Engineer: The target is a 4-fold beta flower domain-containing protein from Chloroflexota, possibly just one domain of it: MRGLIDRKGEQIGYFVGDKLYTMDGEYTGRLEGEYIVNLAGERVWRVVGQGVYSLDQSETIGYISGAPLEHDD

The starting nanobody, numbered sequentially like the target, is: QVQLVESGGGLVQPGGSLRLSCAASRSLNNNYRMGWYRQAPGKERESVASHLAGLFITYADSVKGRFTISRDNAKNTVYLQMNSLKPEDTAVYYCTTYDLSTGEESWGQGTQVTVSS

In silico complex, binder last:
């Protein structure tokens, strides 16, 4: 599984396949194409490579790591 | 700098409901973590609810199932729906934002909620 990491280096969630989970293990969203989509079906962020961006790509949210960690200091 | 203005507080009987609103001075997008904190007299400020992009929504254990945070991006507003209110919910409620892209944090002036028979 891969971590979803914010710009400060804090893991805020993780992926198992295309499914996104909170750090408490609750299913909360998914990857759909190049987008992170919430459970309401709304595209909320765009993924380019490992980078995670606002929908218009004007701002960086964070990145998706290659090595998932449940807790990161 | 984002300015935040809370409204919707007041006096309500136990078991009642209130909806707090927090209007932001500029457009807030999915880059902002929005939240509510509260502080009762003689107690430390505590997190009540937090919302990021509809993906990461958290609640204090004491309010789970009774309070719901939501946001309306078109109105630059976040809401806290408070149901089944208890005297223990009496506090000043503060709206907060945290911009994930810049690290900027903003706080409102607070709105009083009093739950008393």
């Amino acid at each position: 599984m891969r971590g979803l990491i914010d710009r400060k280096g804090e893991q805020i969630g993780y992926f198992v396949g295309d499914k996104l989970y909170t750090m408490d293990g609750e299913y909360t969203g998914r990857l759909e194409g190049e987008y992170i989509v919430n459970l309401a079906g709304e595209r909320v962020w765009r993924v380019v490579g490992q980078g995670v961006y606002s929908l218009d790509q004007s701002e960086t949210i964070g990145y998706i790591s290659g090595a998932p960690l449940e807790h990161d200091d | 700098q984002v300015q935040l203005v809370e409204s919707g507080g007041g006096l309500v009987q136990p078991g009642g409901s209130l909806r707090l609103s927090c209007a932001a001075s500029r457009s807030l997008n999915n880059n902002y973590r929005m939240g509510w904190y509260r502080q009762a007299p003689g107690k430390e400020r505590e997190s009540v609810a937090s919302h990021l992009a509809g993906l990461f929504i958290t609640y204090a254990d004491s309010v789970k199932g009774r309070f719901t945070i939501s946001r309306d991006n078109a109105k630059n507003t976040v809401y806290l729906q408070m149901n089944s209110l208890k005297p223990e919910d009496t506090a000043v409620y503060y709206c907060t934002t945290y911009d994930l892209s810049t690290g900027e944090e903003s706080w409102g002036q607070g709105t009083q909620v009093t739950v008393s028979s």

Analyst: All structures and outcomes here are a model's predictions, unverified by measurement.

Engineer: What verdict would you give L55F for binding the target?

Analyst: Strongly unfavourable; predicted binding falls far below the starting design, which remains the parent. The binder's Leu55, in CDR2, nestles among target Leu20, Ile36, Asn38, Val44 and Trp45, and its backbone hydrogen-bonds to Thr28. With phenylalanine, no reliable binding arrangement emerges. This largely greasy pocket probably needs leucine's particular shape.

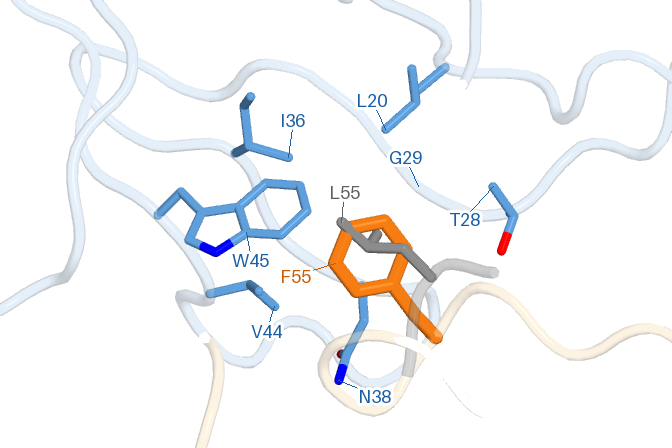
L55F near target Leu20, Ile36, Val44 and Trp45, with the old side chain gray, the new one orange and target residues blue. These views use one predicted model apiece and draw its polar contacts as dashes; the discussion ignores those that don't recur across predictions.

Engineer: Does L100M gain or lose affinity compared with the parent?

Analyst: It gains predicted affinity and becomes the parent. In CDR3, Leu100 only grazes target Arg7 and Ile61, whereas methionine rests against Ile61. Its longer, flexible chain may reach that hydrophobic surface more easily, although binder Phe56 loses contact with target Leu20.

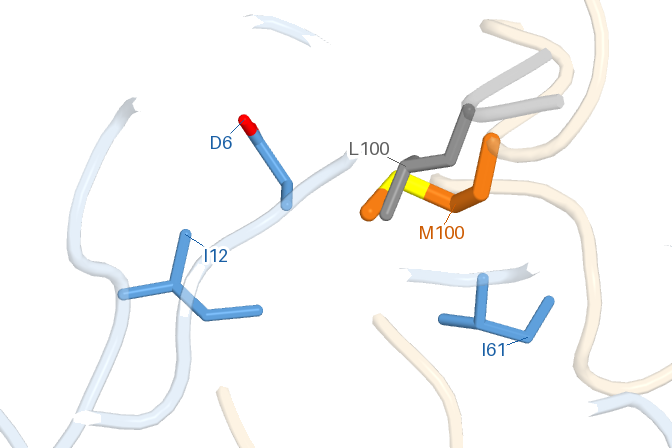
L100M with target Asp6, Ile12 and Ile61.

Engineer: Does binding rise after L52V with G54M?

Analyst: No, it is predicted to fall sharply. Both sit in CDR2. Valine keeps leucine's contact with target Trp45, and methionine, like glycine, only brushes Thr28 and Asn38. Binder Asn30 gains contacts with target Val44 and Trp45, but Met100 leaves target Ile61. These shifts don't explain so large a drop, and neither change can be blamed alone.

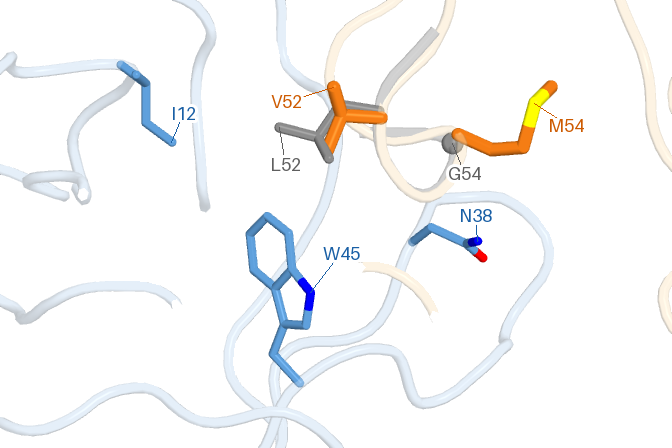
L52V and G54M with target Ile12, Asn38 and Trp45.

Engineer: Does N30M bind more tightly than the parent?

Analyst: No, less tightly in the model. At this CDR1 position, both residues lie against target Val44 and hydrogen-bond to Trp45 through the backbone. The greasier side chain adds no contact, and the cause of the loss is unclear.

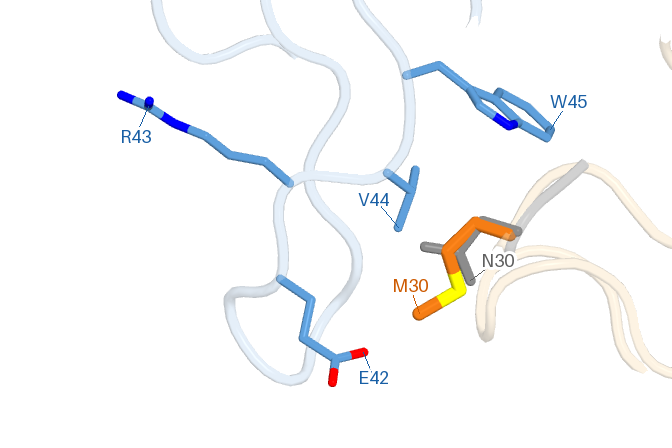
N30M with target Glu42, Arg43, Val44 and Trp45.

Engineer: Up, down or flat: binding after G54A?

Analyst: Down, by prediction. Gly54 hardly meets the target, while alanine presses against Asn38 and binder Leu55 gains side-on contact with target Thr28. Added contact is therefore no guarantee. The loop may need glycine's backbone freedom, which would also fit the result for the pair containing G54M.

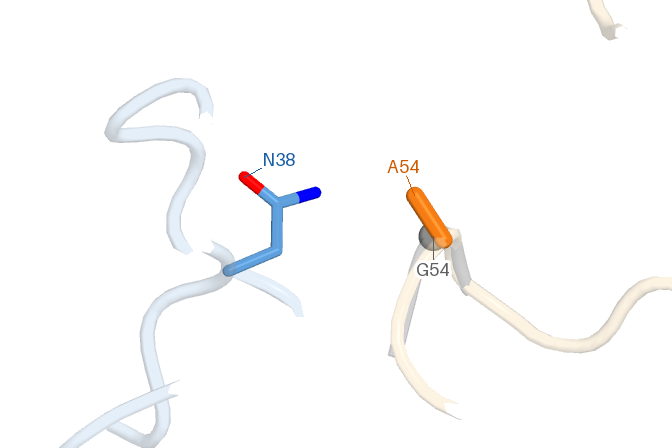
G54A beside target Asn38.

Engineer: Does N31P show enhanced affinity over the parent?

Analyst: No, computed affinity is greatly diminished. Proline keeps this CDR1 residue's contact with target Ile61, and binder Phe56 regains target Leu20. However, neighbouring Asn30 loses its hold on target Val44 and Trp45, and binder Tyr98 leaves target Lys8. Proline's rigid backbone probably distorts the loop.

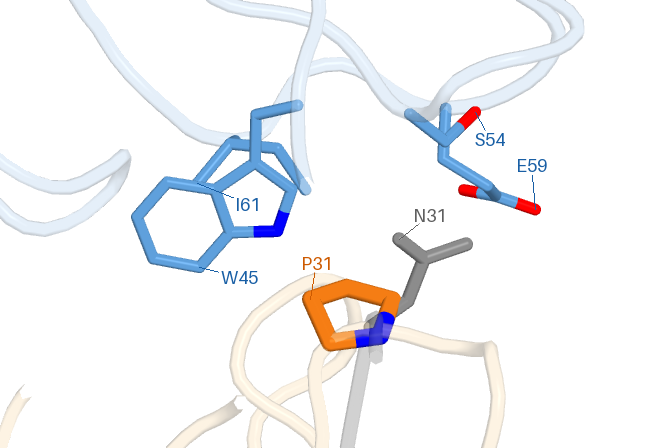
N31P with target Trp45, Ser54, Glu59 and Ile61.

Engineer: What is your verdict on N31R?

Analyst: Favourable; predicted binding goes up, and this becomes the parent. Where asparagine touches only target Ile61, arginine also lies along Ser54 and Glu59. Binder Phe56 recovers target Leu20, though Ser101 loses its hydrogen bond to target Glu59. Extra reach plausibly helps, and positive charge may suit this acidic patch, although no salt bridge appears.

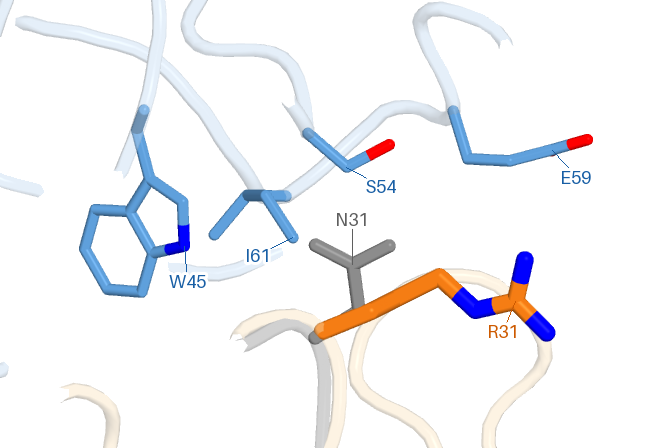
N31R with target Trp45, Ser54, Glu59 and Ile61.

Engineer: Does L52N with L55I gain or lose affinity?

Analyst: It loses a great deal of predicted affinity, and the model cannot place the binder convincingly. Asparagine puts a polar group where Leu52 meets target Trp45, while isoleucine moves the branch point of the side chain filling Leu55's pocket. Either could disrupt the fit of CDR2.

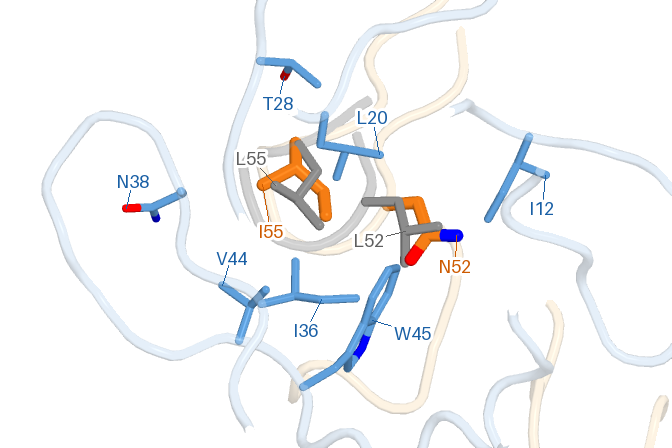
L52N and L55I with target Leu20, Ile36, Val44 and Trp45.

Engineer: Does binding rise after D99R with G103N?

Analyst: Yes, it is predicted to rise, and both changes carry forward into the new parent. Neither original CDR3 residue has a steady target contact. Now Arg99 forms a salt bridge with target Glu59, and Asn103 leans on target Lys8. Binder Arg31 gives up Ile61 but forms salt bridges with target Asp56 and Glu59, and Ser101 regains its hydrogen bond to Glu59. Swapping negative for positive charge beside this acidic loop makes sense, but the credit belongs to the pair.

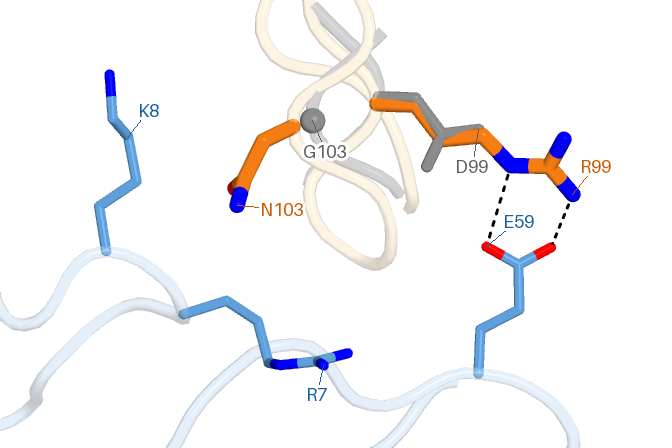
D99R and G103N with target Arg7, Lys8 and Glu59.

Engineer: Does A53G with R99N bind more tightly than the parent?

Analyst: No, far less tightly, the model predicts. In CDR2, glycine keeps Ala53's backbone hydrogen bond to target Asn38 but lacks the methyl group that meets Val44 and Trp45. Asn99 loses the salt bridge to target Glu59, with nothing steady in its place. Binder Arg31 and Phe56 also lose target Ser54 and Leu20, respectively. Either change could account for the drop.

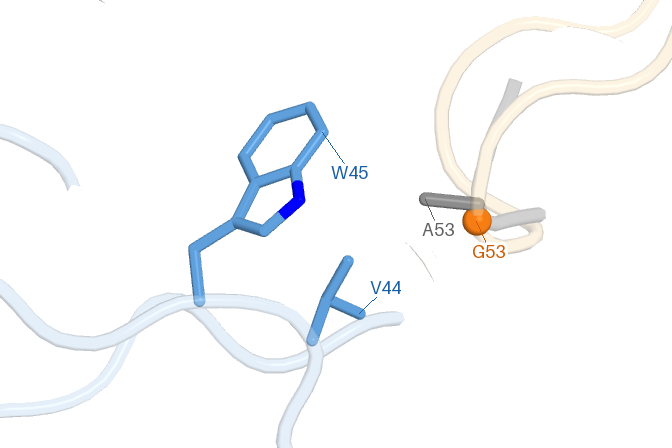
A53G with target Val44 and Trp45.

Engineer: Up, down or flat after R31N?

Analyst: About flat in the prediction, so the parent keeps Arg31. Asparagine gives up the salt bridges to target Asp56 and Glu59, but hydrogen-bonds to Trp45 and touches Ser54 and Ile61. Framework Arg71 also loses a salt bridge with target Glu42. Arginine's earlier advantage seems to depend on context, perhaps because Arg99 now supplies positive charge to Glu59.

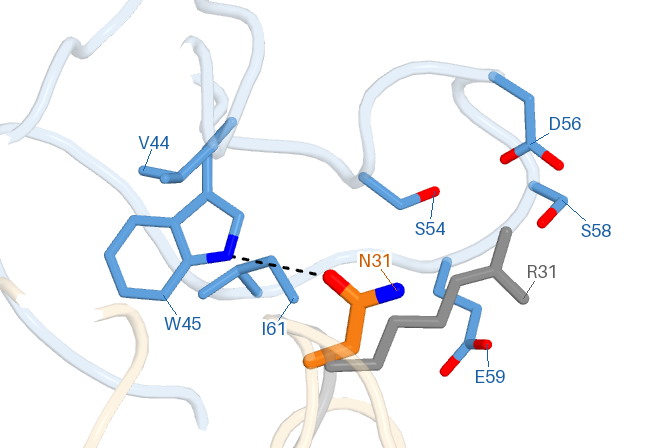
R31N with target Trp45, Ser54, Asp56, Glu59 and Ile61.

Engineer: Does L52V with F56S show enhanced affinity?

Analyst: No, predicted affinity is much diminished, and no dependable complex emerges. Phe56, in CDR2, spreads across target Leu4, Ile12, Gly13, Leu20, Thr22 and Trp45. Small, polar serine probably cannot cover that surface, but valine also shortens the side chain facing Trp45, so their effects cannot be separated.

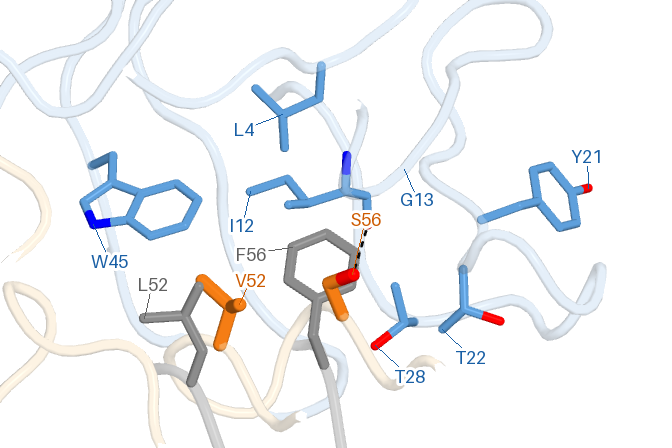
L52V and F56S with target Leu4, Ile12, Thr22 and Trp45.

Engineer: How would you judge L55H?

Analyst: Strongly unfavourable; modelled binding drops steeply, and the binder's placement becomes uncertain. Histidine offers a flat, polar ring where leucine fits among target Leu20, Ile36 and Val44. Both shape and polarity are likely mismatched.

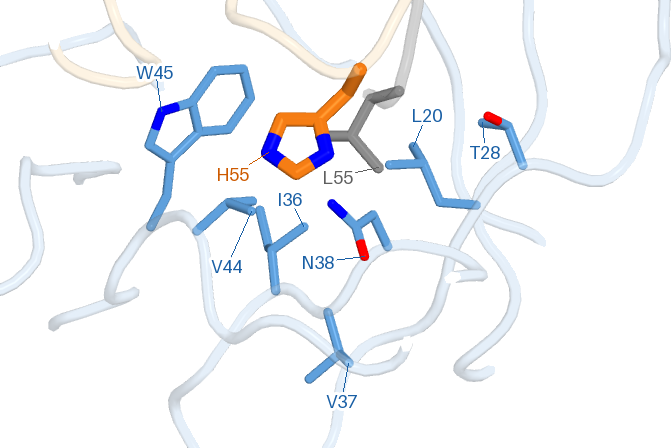
L55H laid onto the earlier design's pose, with target Leu20, Ile36, Val44 and Trp45.

Engineer: Does F56N gain or lose affinity?

Analyst: It loses heavily in predicted affinity, with no trustworthy bound structure. Here position 56 changes alone, which suggests that the patch around target Leu4, Ile12 and Trp45 needs a large nonpolar cover that asparagine cannot give.

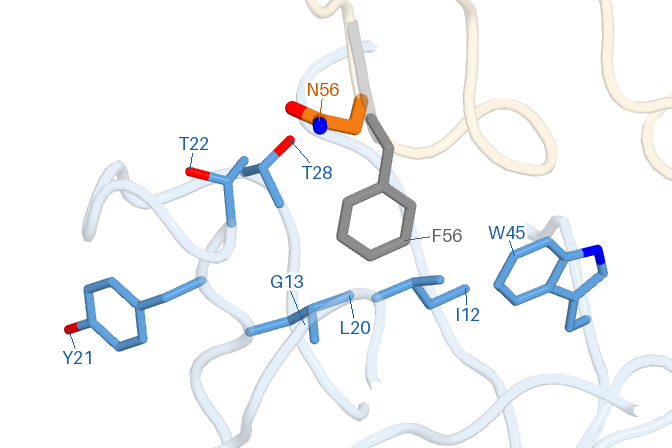
F56N laid onto the earlier design's pose, with target Ile12, Leu20, Thr22 and Trp45.

Engineer: Does binding rise after L55T?

Analyst: No, computed binding falls a long way, and the model finds no convincing fit. Threonine is shorter and more polar than leucine, and probably underfills the pocket by target Leu20, Val44 and Trp45. With larger rings also faring badly, the site appears selective for shape as well as hydrophobicity.

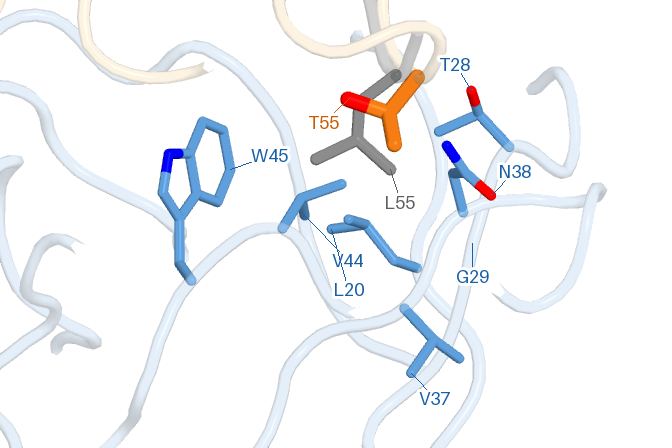
L55T with target Leu20, Thr28, Val44 and Trp45.

Engineer: Does R33E bind more tightly than the parent?

Analyst: No, it is expected to bind far less tightly. Arg33, in CDR1, only skims target Ile12, and glutamate makes no lasting contact. Elsewhere, binder Phe56 loses target Leu20 and Asn103 loses target Lys8. So little direct contact hardly explains the drop; negative charge near target Asp6, or lost support for the binder's loops, might.

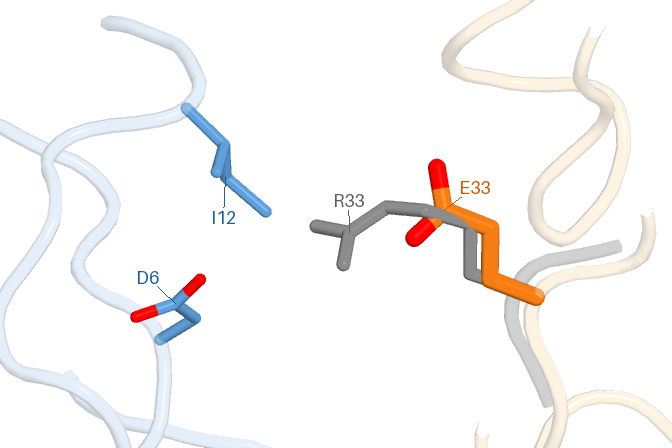
R33E with target Asp6 and Ile12.

Engineer: Which design is best overall?

Analyst: The one carrying N31R, D99R, L100M and G103N, with a confidently modelled interface and far better predicted binding than the start: QVQLVESGGGLVQPGGSLRLSCAASRSLNNRYRMGWYRQAPGKERESVASHLAGLFITYADSVKGRFTISRDNAKNTVYLQMNSLKPEDTAVYYCTTYRMSTNEESWGQGTQVTVSS

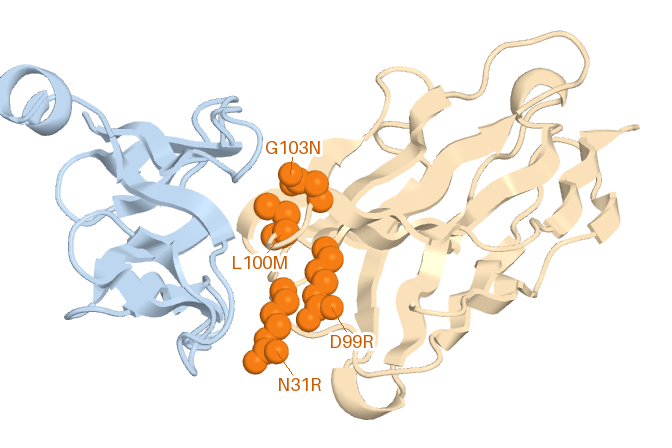
The whole final complex, with the target pale blue, the binder pale orange and side chains that differ from the start as orange spheres.

Engineer: What does this target want from a binder?

Analyst: The predictions favour a hydrophobic CDR2 anchor: Leu55 in the pocket by target Leu20, Ile36, Val44 and Trp45, and Phe56 across the patch around Leu4 and Ile12. They support keeping binder Leu52 and Ala53 against Trp45, though these change only in pairs, along with Gly54, Asn30 and Arg33.

Around that anchor, they favour flexible, nonpolar Met100 against target Ile61, and Arg99 at the acidic loop bearing Glu59, together with Asn103 by target Lys8. Binder Tyr98 and Ser101, never varied, also contact these loops. With that CDR3, position 31 accepts arginine or asparagine.

The predictions argue against rings or a short polar residue at binder position 55, small polar residues at 56, a side chain at 54, methionine at 30, proline at 31 and negative charge at 33.